The target was the CRISPR-associated protein Cas6 C-terminal domain-containing protein from Eubacteriales.

Target sequence: MAQHFKKYLCDEKTEYLKSLTIEEKTLPKKHIEKIYSITPCVIKTAMGYWKGNLSLDDYENRIKSNLIKKYNQFLQTEIDENFPIYNFIAFDNKKPVSTVVKDVELLGDKVTLVISDDEESQKLAYLALGTGIGESNSRGCGFVNFRYL

Starting antibody Fv, numbered sequentially along each chain: VH: EVQLQESGPSLVKPSQTLSLTCSVTGDSITNNGWSWIRKFPGNKLEYMGYIFEGDSTYYHPSLKSRISITRDTSKNQHYLQLSSVTTEDTATYYCANGYLKYWGEGTLVTVSA VL: DIVLTQSPATLSVTPGDSVSLSCRASQSIDYVLHWYQQKSHESPRLLIKYADDLESGIPSRFSGSGSGTDFTLSINSVETEDFGMYFCQQSYQLPLTFGGGTKLEIK

Modelled complex:
């Protein structure tokens, strides 16, 4: 599980080499403190933007469920949603952030997620670095950067 | 660009069902939200509700017992039905996209005996 | 329901005047307030979104300001095509609601 994500998270030279050996079953993995938007995180609603249609709780549940779905599809697993993933969300934008792709306007947010310390949440945070968060990742939305603890 | 056009009867009798069609060109209705709004005599605007992907709907609480919003993605149309109308339902009816940027021309529906 | 109260109900001006239209919300709606123009026999036209973002294709003489409960639409140097009704609309909370409108008319 976590071992195939090592290739995405390292200083490219050093961590790449460490991830190539199967005998290294329990390398210490740095814990991610937070991930933060590089491109807008999009959660589509009937109104085009989540405010006015979703509560903050619903918005957060959409982010979490979306990431768990990506995890299960990527790893062919069936984990559920009984862990926090992150403990805190901050919005770094005051107003919706617009992205236009082929004359379609998508409205999203610049978010920071403070990642929970448990193993399952850390796995999902590492996945998010490759897949992005939220919806419309194939249109360039929801990509994130990170910081270690 | 996205264009919307309402169609349907301009006169409806009390107790009948008002039925309107919104035809959309310039975009697919499948992955977007689509709304109905009405304007009463005296310039009062009322948001009636929407339909969204997966046929999920929202209806204004005051209309919830009488309203139905549906769609046919193969025809690129969405529909409003308002049952048990009274003269108080006389209004200009508009369809619009989800964030109310693109509006139809509006159609006046008069409810009269 | 969030009530939007617009004032004045009617504003009579001469072309070239600068005007401000007020919209007050019954509770905080943050910045989630939009402005529309509606001329006779036309559908509403979106002017300003999210309090102060000018919609593409709208003349720069239109501007918006405010947050929370108090919002203003400003028209700098009114032109003859600007006469008509102006509505504010909130999308902070369902149901979406509109103000009662301000009629901008020629003096």
């Amino acid at each position: 599980m976590a071992q195939h994500f090592k290739k995405y998270l390292c200083d490219e030279k050093t961590e790449y080499l460490k991830s190539l050996t199967i005998e290294e079953k329990t390398l210490p993995k740095k814990h991610i403190e937070k991930i933060y938007s590089i491109t807008p995180c999009v959660i589509k609603t009937a109104m085009g933007y989540w405010k006015g249609n979703l509560s903050l709780d619903d918005y957060e549940n959409r982010i979490k469920s979306n990431l768990i779905k990506k995890y299960n599809q990527f790893l062919q697993t069936e984990i559920d949603e009984n862990f926090p993933i992150y403990n805190f969300i901050a919005f770094d934008n005051k107003k919706p952030v617009s992205t236009v792709v082929k004359d379609v306007e998508l409205l999203g947010d610049k978010v920071t997620l403070v990642i929970s310390d448990d193993e399952e949440s850390q796995k999902l945070a590492y996945l998010a670095l490759g897949t992005g968060i939220g919806e419309s990742n194939s249109r360039g939305c929801g990509f994130v950067n990170f910081r270690y603890l | 660009e996205v264009q919307l056009q309402e169609s349907g009867p301009s006169l409806v009798k009390p107790s009948q069902t008002l039925s309107l069609t919104c035809s959309v060109t310039g975009d697919s209705i499948t992955n977007n939200g689509w709304s109905w709004i009405r304007k009463f005599p005296g310039n009062k605007l009322e948001y009636m509700g929407y339909i969204f992907e997966g046929d999920s709907t929202y209806y204004h609480p005051s209309l919830k017992s009488r309203i139905s919003i549906t769609r046919d993605t193969s025809k690129n149309q969405h529909y409003l039905q308002l049952s048990s109308v009274t003269t108080e339902d006389t209004a200009t009816y508009y369809c619009a996209n989800g964030y109310l940027k693109y509006w139809g021309e509006g159609t006046l529906v008069t409810v009269s005996a | 329901d969030i009530v939007l109260t617009q004032s004045p109900a009617t504003l009579s001006v001469t072309p070239g005047d600068s005007v401000s239209l007020s919209c007050r919300a019954s509770q905080s709606i943050d910045y989630v307030l939009h402005w529309y123009q509606q001329k006779s026999h036309e559908s509403p036209r979106l002017l300003i979104k999210y309090a102060d973002d000018l919609e593409s294709g709208i003349p720069s003489r239109f501007s918006g300001s405010g947050s929370g409960t108090d919002f203003t639409l400003s028209i700098n140097s009114v032109e003859t095509e600007d006469f008509g009704m102006y509505f504010c609309q909130q999308s902070y909370q369902l149901p979406l609601t509109f103000g009662g409108g301000t009629k901008l008319e020629i003096k």

All structures and binding effects were predictions from computer models of the interface, and none was measured.

## Round 1

Changing light-chain Y to V at position 31 left computed binding about the same. In CDR-L1, the tyrosine had lain against target K94 and K95 and hydrogen-bonded to the K94 backbone. Valine, shorter and without a hydroxyl, only grazed these lysines. The lost contacts did not explain the neutral result, though they were evidently dispensable in this setting. The starting sequence remained the working design.

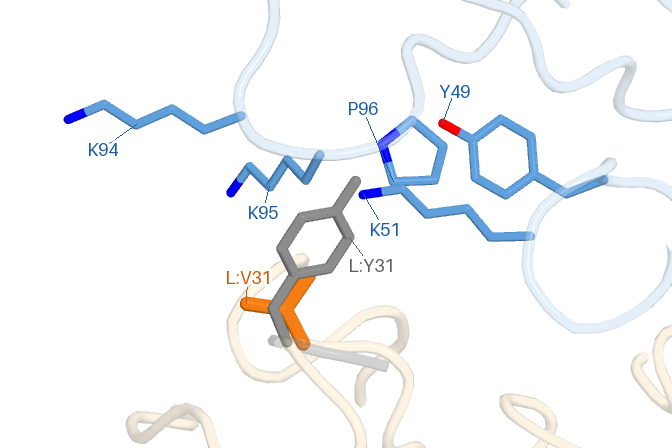
Light-chain Y to V at position 31 near target K51, K94 and K95, with the old side chain in gray, the new one in orange and target residues in blue. The close-ups each come from a single predicted structure, whose polar contacts are dashed; the description keeps to bonds found in a majority of the models.

## Round 2

With heavy-chain G to P at position 98 and light-chain Y to E at position 92 applied, predicted binding was greatly reduced. The CDR-H3 glycine had lightly touched target A46 and M47, and the CDR-L3 tyrosine had just reached target G52. The variant could not be placed reliably on the target. Proline may have distorted a loop that relied on glycine's flexibility, or the new charge may have been poorly accommodated. Neither change was kept.

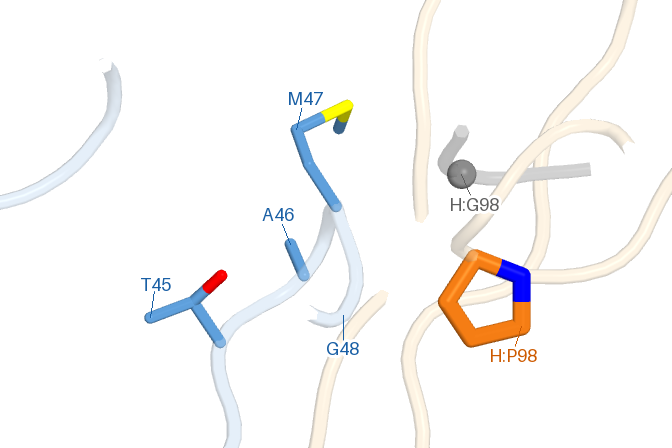
Heavy-chain G to P at position 98, beside target A46, M47 and G48.

## Round 3

This round combined heavy-chain G to E at position 33 with light-chain Y to K at position 31. Predicted affinity worsened sharply. The CDR-H1 glycine had sat at the edge of contact with target A46, where a glutamate might have lacked room. The lysine replaced a tyrosine lying against target K94 and K95, so charge repulsion was also plausible, particularly as neutral valine had been tolerated there. No dependable bound structure emerged to distinguish these explanations, and both changes were dropped.

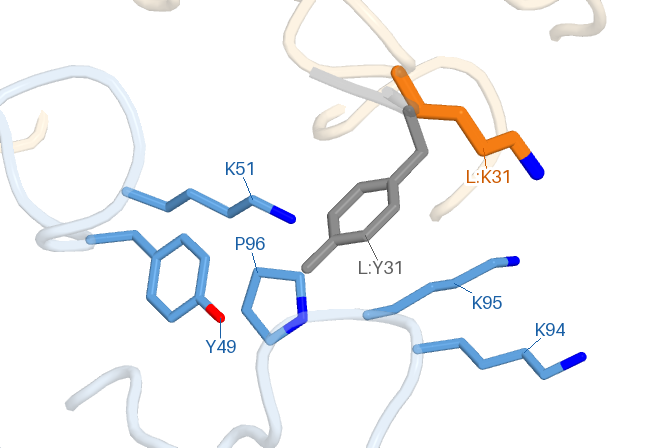
Light-chain Y to K at position 31, with target K51, K94, K95 and P96.

## Round 4

For heavy-chain S to Q at position 35 together with light-chain Y to A at position 92, the computation gave tighter binding. The CDR-H1 serine had made no consistent contact, whereas the longer glutamine reached the backbone of target A46 and formed a hydrogen bond. The alanine, like the tyrosine before it, only brushed target G52.

Elsewhere, heavy-chain E53 settled against target K44 and heavy-chain Y99 against target L107, while light-chain K49 lost its salt bridge to target E105. The gain could not be assigned to either change alone, and both entered the working design.

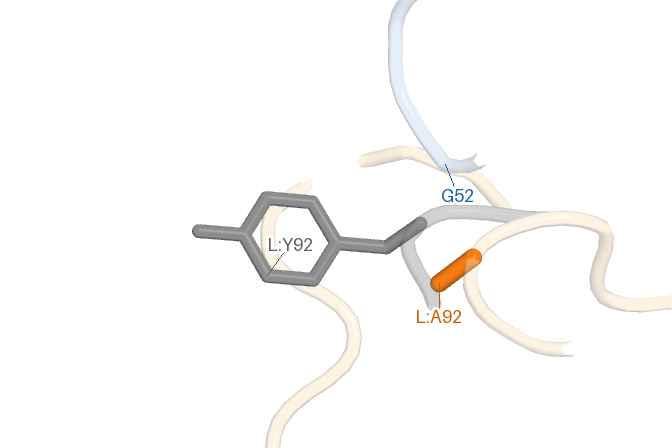
Light-chain Y to A at position 92, next to target G52.

## Round 5

With heavy-chain F to L at position 52, heavy-chain Y to F at position 99 and light-chain Q to P at position 93, binding was predicted to be much weaker. In CDR-H2, F52 had covered target K44, T45 and A46. In CDR-H3, Y99 had rested against target E105 and L107 and hydrogen-bonded to E105. Light-chain Q93 had made only glancing contact with target G52.

The changes removed an aromatic face, deleted a hydroxyl and constrained the CDR-L3 backbone. The modelled binding mode was too uncertain to show which mattered, and none was retained.

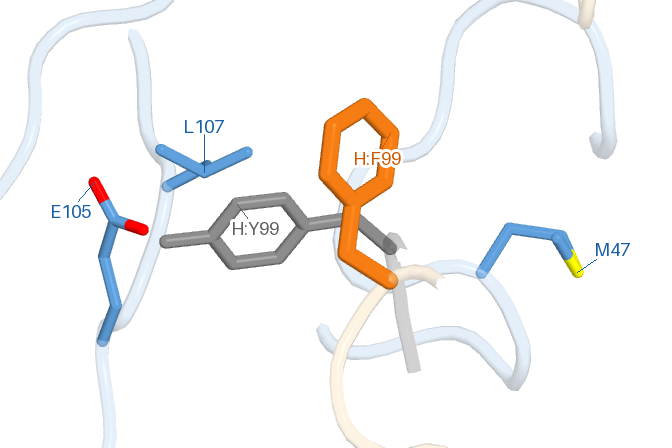
Heavy-chain Y to F at position 99, with target M47, E105 and L107.

## Round 6

Light-chain V to L at position 32 was tested alone. Predicted affinity improved. The CDR-L1 valine had skimmed target K51, and leucine extended this light contact to target G52. Meanwhile, heavy-chain E53 lost its close packing with target K44, as did light-chain Y31 with target K51. The longer hydrophobic side chain may have filled the space beside the target loop better, although such faint contacts did not fully explain the gain. L32 joined the working design.

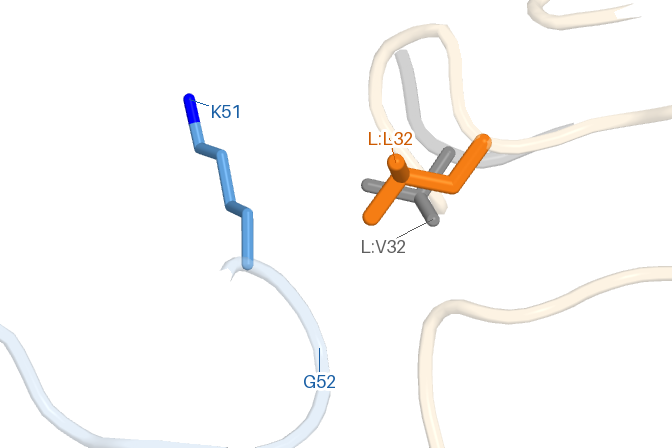
Light-chain V to L at position 32, beside target K51 and G52.

## Round 7

Heavy-chain F to W at position 52, paired with light-chain L to D at position 94, gave weaker computed binding. Tryptophan covered the same stretch as phenylalanine, target K44 to A46, but neighbouring heavy-chain E53 lost its salt bridge to K44. In CDR-L3, aspartate kept the leucine's marginal contact with target M47 and N53. The larger ring may have shifted its loop, or a charge may have been unfavourable beside the hydrophobic methionine. The pair was discarded.

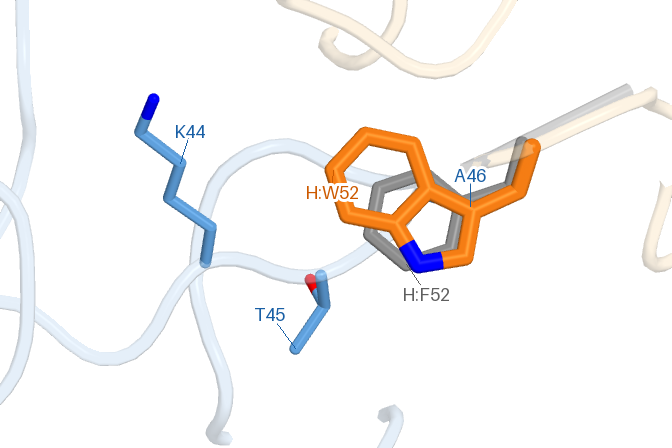
Heavy-chain F to W at position 52, against target K44, T45 and A46.

## Round 8

With heavy-chain Q to S at position 35 and light-chain D to E at position 30 applied, predicted binding was essentially maintained. Restoring serine removed the glutamine's hydrogen bond to the target A46 backbone and its packing with target M47. In CDR-L1, glutamate preserved the aspartate's salt bridge to target K51. Light-chain L94 gained contact with M47, and heavy-chain Y99 lost its hydrogen bond to target E105.

The result suggested that Q35 was not essential, despite having arrived with the gain in round 4. The working design was unchanged.

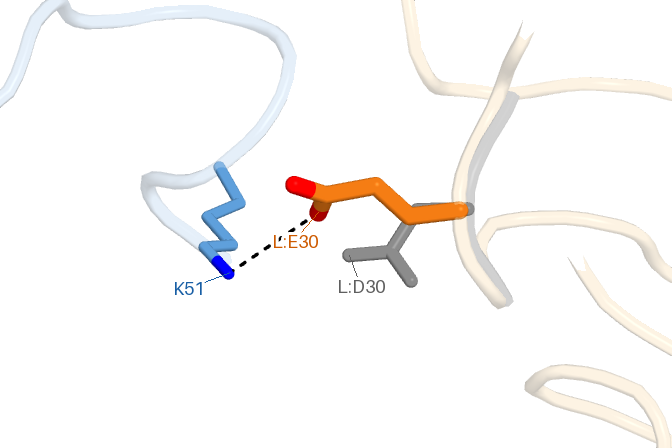
Light-chain D to E at position 30, with target K51.

## Round 9

Heavy-chain Y to E at position 99 was combined with light-chain D to E at position 30. Predicted affinity held roughly steady. E99 gave up the tyrosine's hydrogen bond to target E105 and lay against target G48 instead, while E30 again paired with target K51. Heavy-chain F52 lost its packing with target K44. Position 99 thus appeared to need neither an aromatic ring nor that hydrogen bond, making the lost hydroxyl a less likely cause of the drop in round 5. Neither change was adopted.

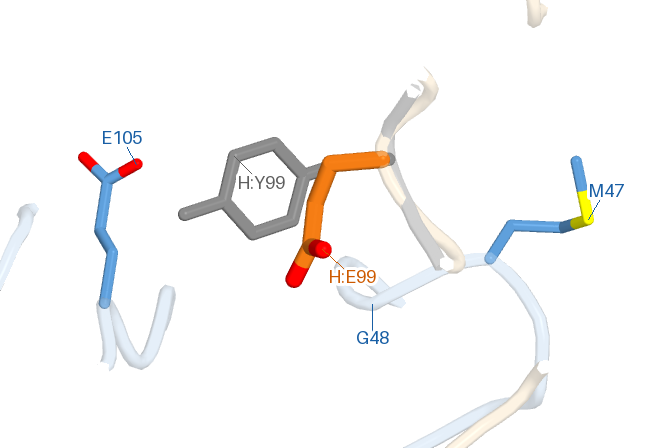
Heavy-chain Y to E at position 99, with target M47, G48 and E105.

## Round 10

For light-chain D to E at position 30 on its own, computed binding was about the same. Both acids formed a salt bridge with target K51, whose long, flexible side chain could presumably adjust to the extra methylene. This also made it unlikely that E30 had masked a substantial effect of its partner changes in rounds 8 and 9. The working design kept D30.

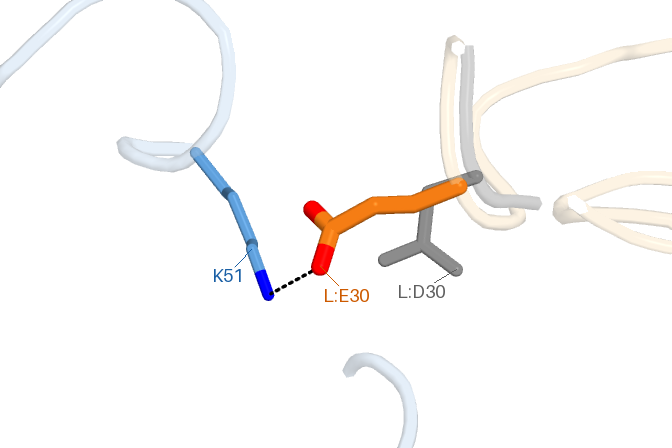
Light-chain D to E at position 30, beside target K51.

## Round 11

With heavy-chain Q to S at position 35 and heavy-chain Y to E at position 99 together, binding was expected to stay about level. Serine again gave up the contacts with target A46 and M47, while light-chain L94 closed on M47. E99 traded the hydrogen bond to target E105 for packing with target G48, and its negative charge lay close to that of E105.

Target K44 also lost its packing with heavy-chain F52 and its salt bridge with heavy-chain E53. The contacts did not make clear why these losses were tolerated. The pair was not carried forward from this round.

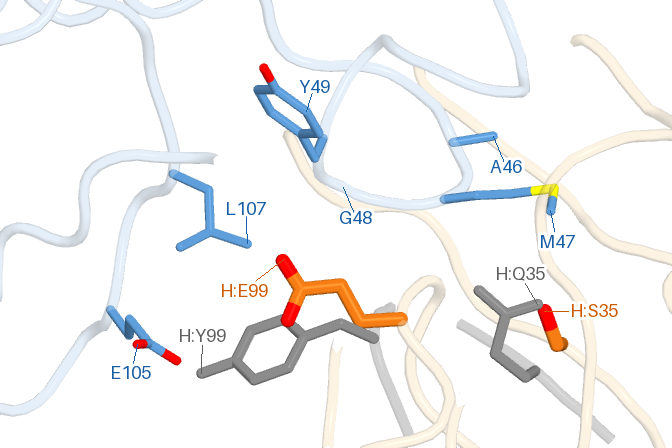
Heavy-chain Y to E at position 99 and Q to S at position 35, with target A46, M47, G48 and E105.

## Round 12

Heavy-chain F to D at position 52 was the sole change. Predicted affinity fell steeply. Phenylalanine had spanned target K44, T45 and A46, whereas aspartate retained contact only with A46 and formed no salt bridge with the nearby lysine. This site probably needed a broad nonpolar face, which a small carboxylate, costly to strip of water, could not supply. F52 stayed in the working design.

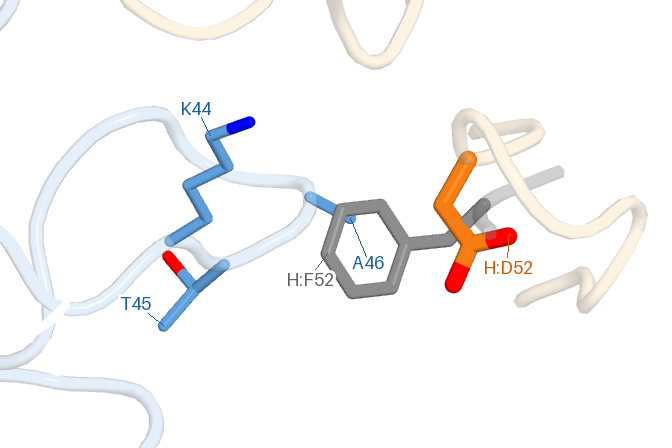
Heavy-chain F to D at position 52, with target K44, T45 and A46.

## Round 13

For heavy-chain Y to I at position 50 combined with light-chain Y to N at position 50, computed binding was far weaker. The heavy-chain tyrosine, in CDR-H2, had lain against target A46 and M47. The light-chain tyrosine, in CDR-L2, had contacted target Y49, P96 and L107 and made a backbone hydrogen bond with target K95. The variant yielded no trustworthy complex. Smaller side chains probably left one or both surfaces poorly covered, and both tyrosines were retained.

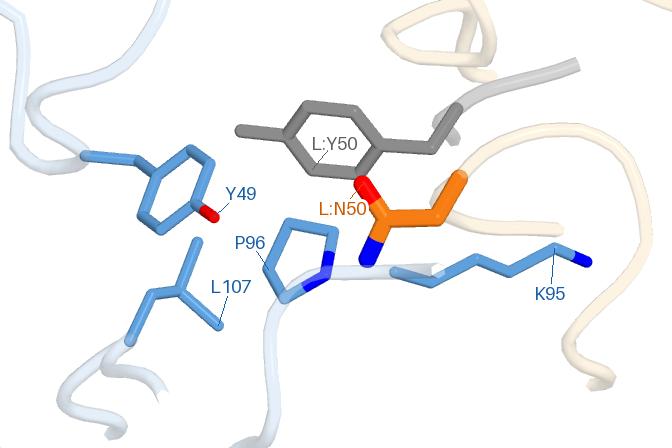
Light-chain Y to N at position 50, among target Y49, K95, P96 and L107.

## Round 14

With heavy-chain Q to S at position 35, heavy-chain Y to E at position 99 and light-chain L to P at position 96 applied, predicted binding was enhanced. S35 lost the hydrogen bond to target A46 and only grazed target M47, and E99 again exchanged its predecessor's bond to target E105 for contact with target G48. In CDR-L3, proline lay against M47 as leucine had.

Heavy-chain Y47 and L100 now also met M47, and light-chain D53 gained a salt bridge to target K95. The salt bridges from heavy-chain E53 to target K44 and from light-chain D30 to target K51 were lost.

Because the heavy-chain pair had been neutral in round 11, the comparison pointed to P96, at least in this background. Its compact ring may have let the methionine settle more fully between the chains. All three changes entered the working design.

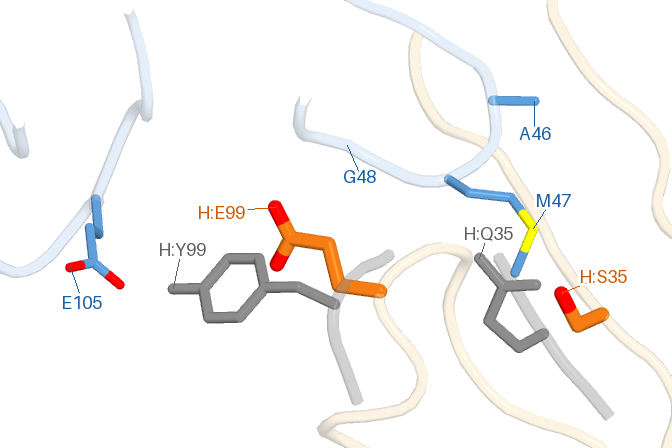
Heavy-chain Y to E at position 99 and Q to S at position 35, with target A46, M47, G48 and E105.

## The resulting design

The round 14 design was the best overall, with far stronger predicted binding than the start, although its interface was modelled with only moderate confidence. It carried heavy-chain E99 and light-chain L32, A92 and P96, while heavy-chain position 35 had returned to serine.

Final sequence: VH: EVQLQESGPSLVKPSQTLSLTCSVTGDSITNNGWSWIRKFPGNKLEYMGYIFEGDSTYYHPSLKSRISITRDTSKNQHYLQLSSVTTEDTATYYCANGELKYWGEGTLVTVSA VL: DIVLTQSPATLSVTPGDSVSLSCRASQSIDYLLHWYQQKSHESPRLLIKYADDLESGIPSRFSGSGSGTDFTLSINSVETEDFGMYFCQQSAQLPPTFGGGTKLEIK

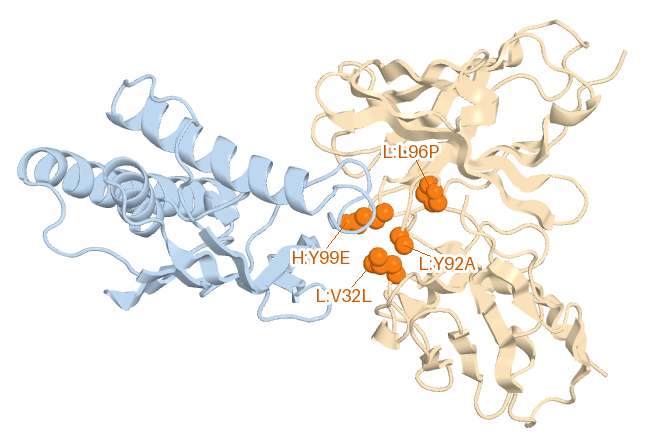
The whole final complex, with the target in pale blue, the binder in pale orange and side chains that differ from the start as orange spheres.

## What the predictions favoured

The predictions favoured nonpolar cover for the target loop from K44 to G48. Heavy-chain F52 supplied an aromatic face along K44 to A46, and heavy-chain Y47, Y50 and L100 joined light-chain P96 around M47. Heavy-chain N31 and N32 added hydrogen bonds to K44.

On the light chain, the favoured design had leucine at position 32 against target K51 and an aromatic Y50 across target Y49, P96 and L107. Light-chain D52 and D53 complemented target K95, and light-chain K49 paired with target E105. There was latitude at light-chain positions 30 (D or E) and 31 (Y or V), and at heavy-chain positions 35 (S or Q) and 99 (Y or E).

The clearest change to avoid was aspartate at heavy-chain position 52. Evidence from combined changes also argued, less firmly, against other replacements of that phenylalanine, shrinking the tyrosines at position 50, replacing heavy-chain G33 or G98, placing lysine at light-chain position 31, and introducing acids at light-chain positions 92 and 94 or proline at 93.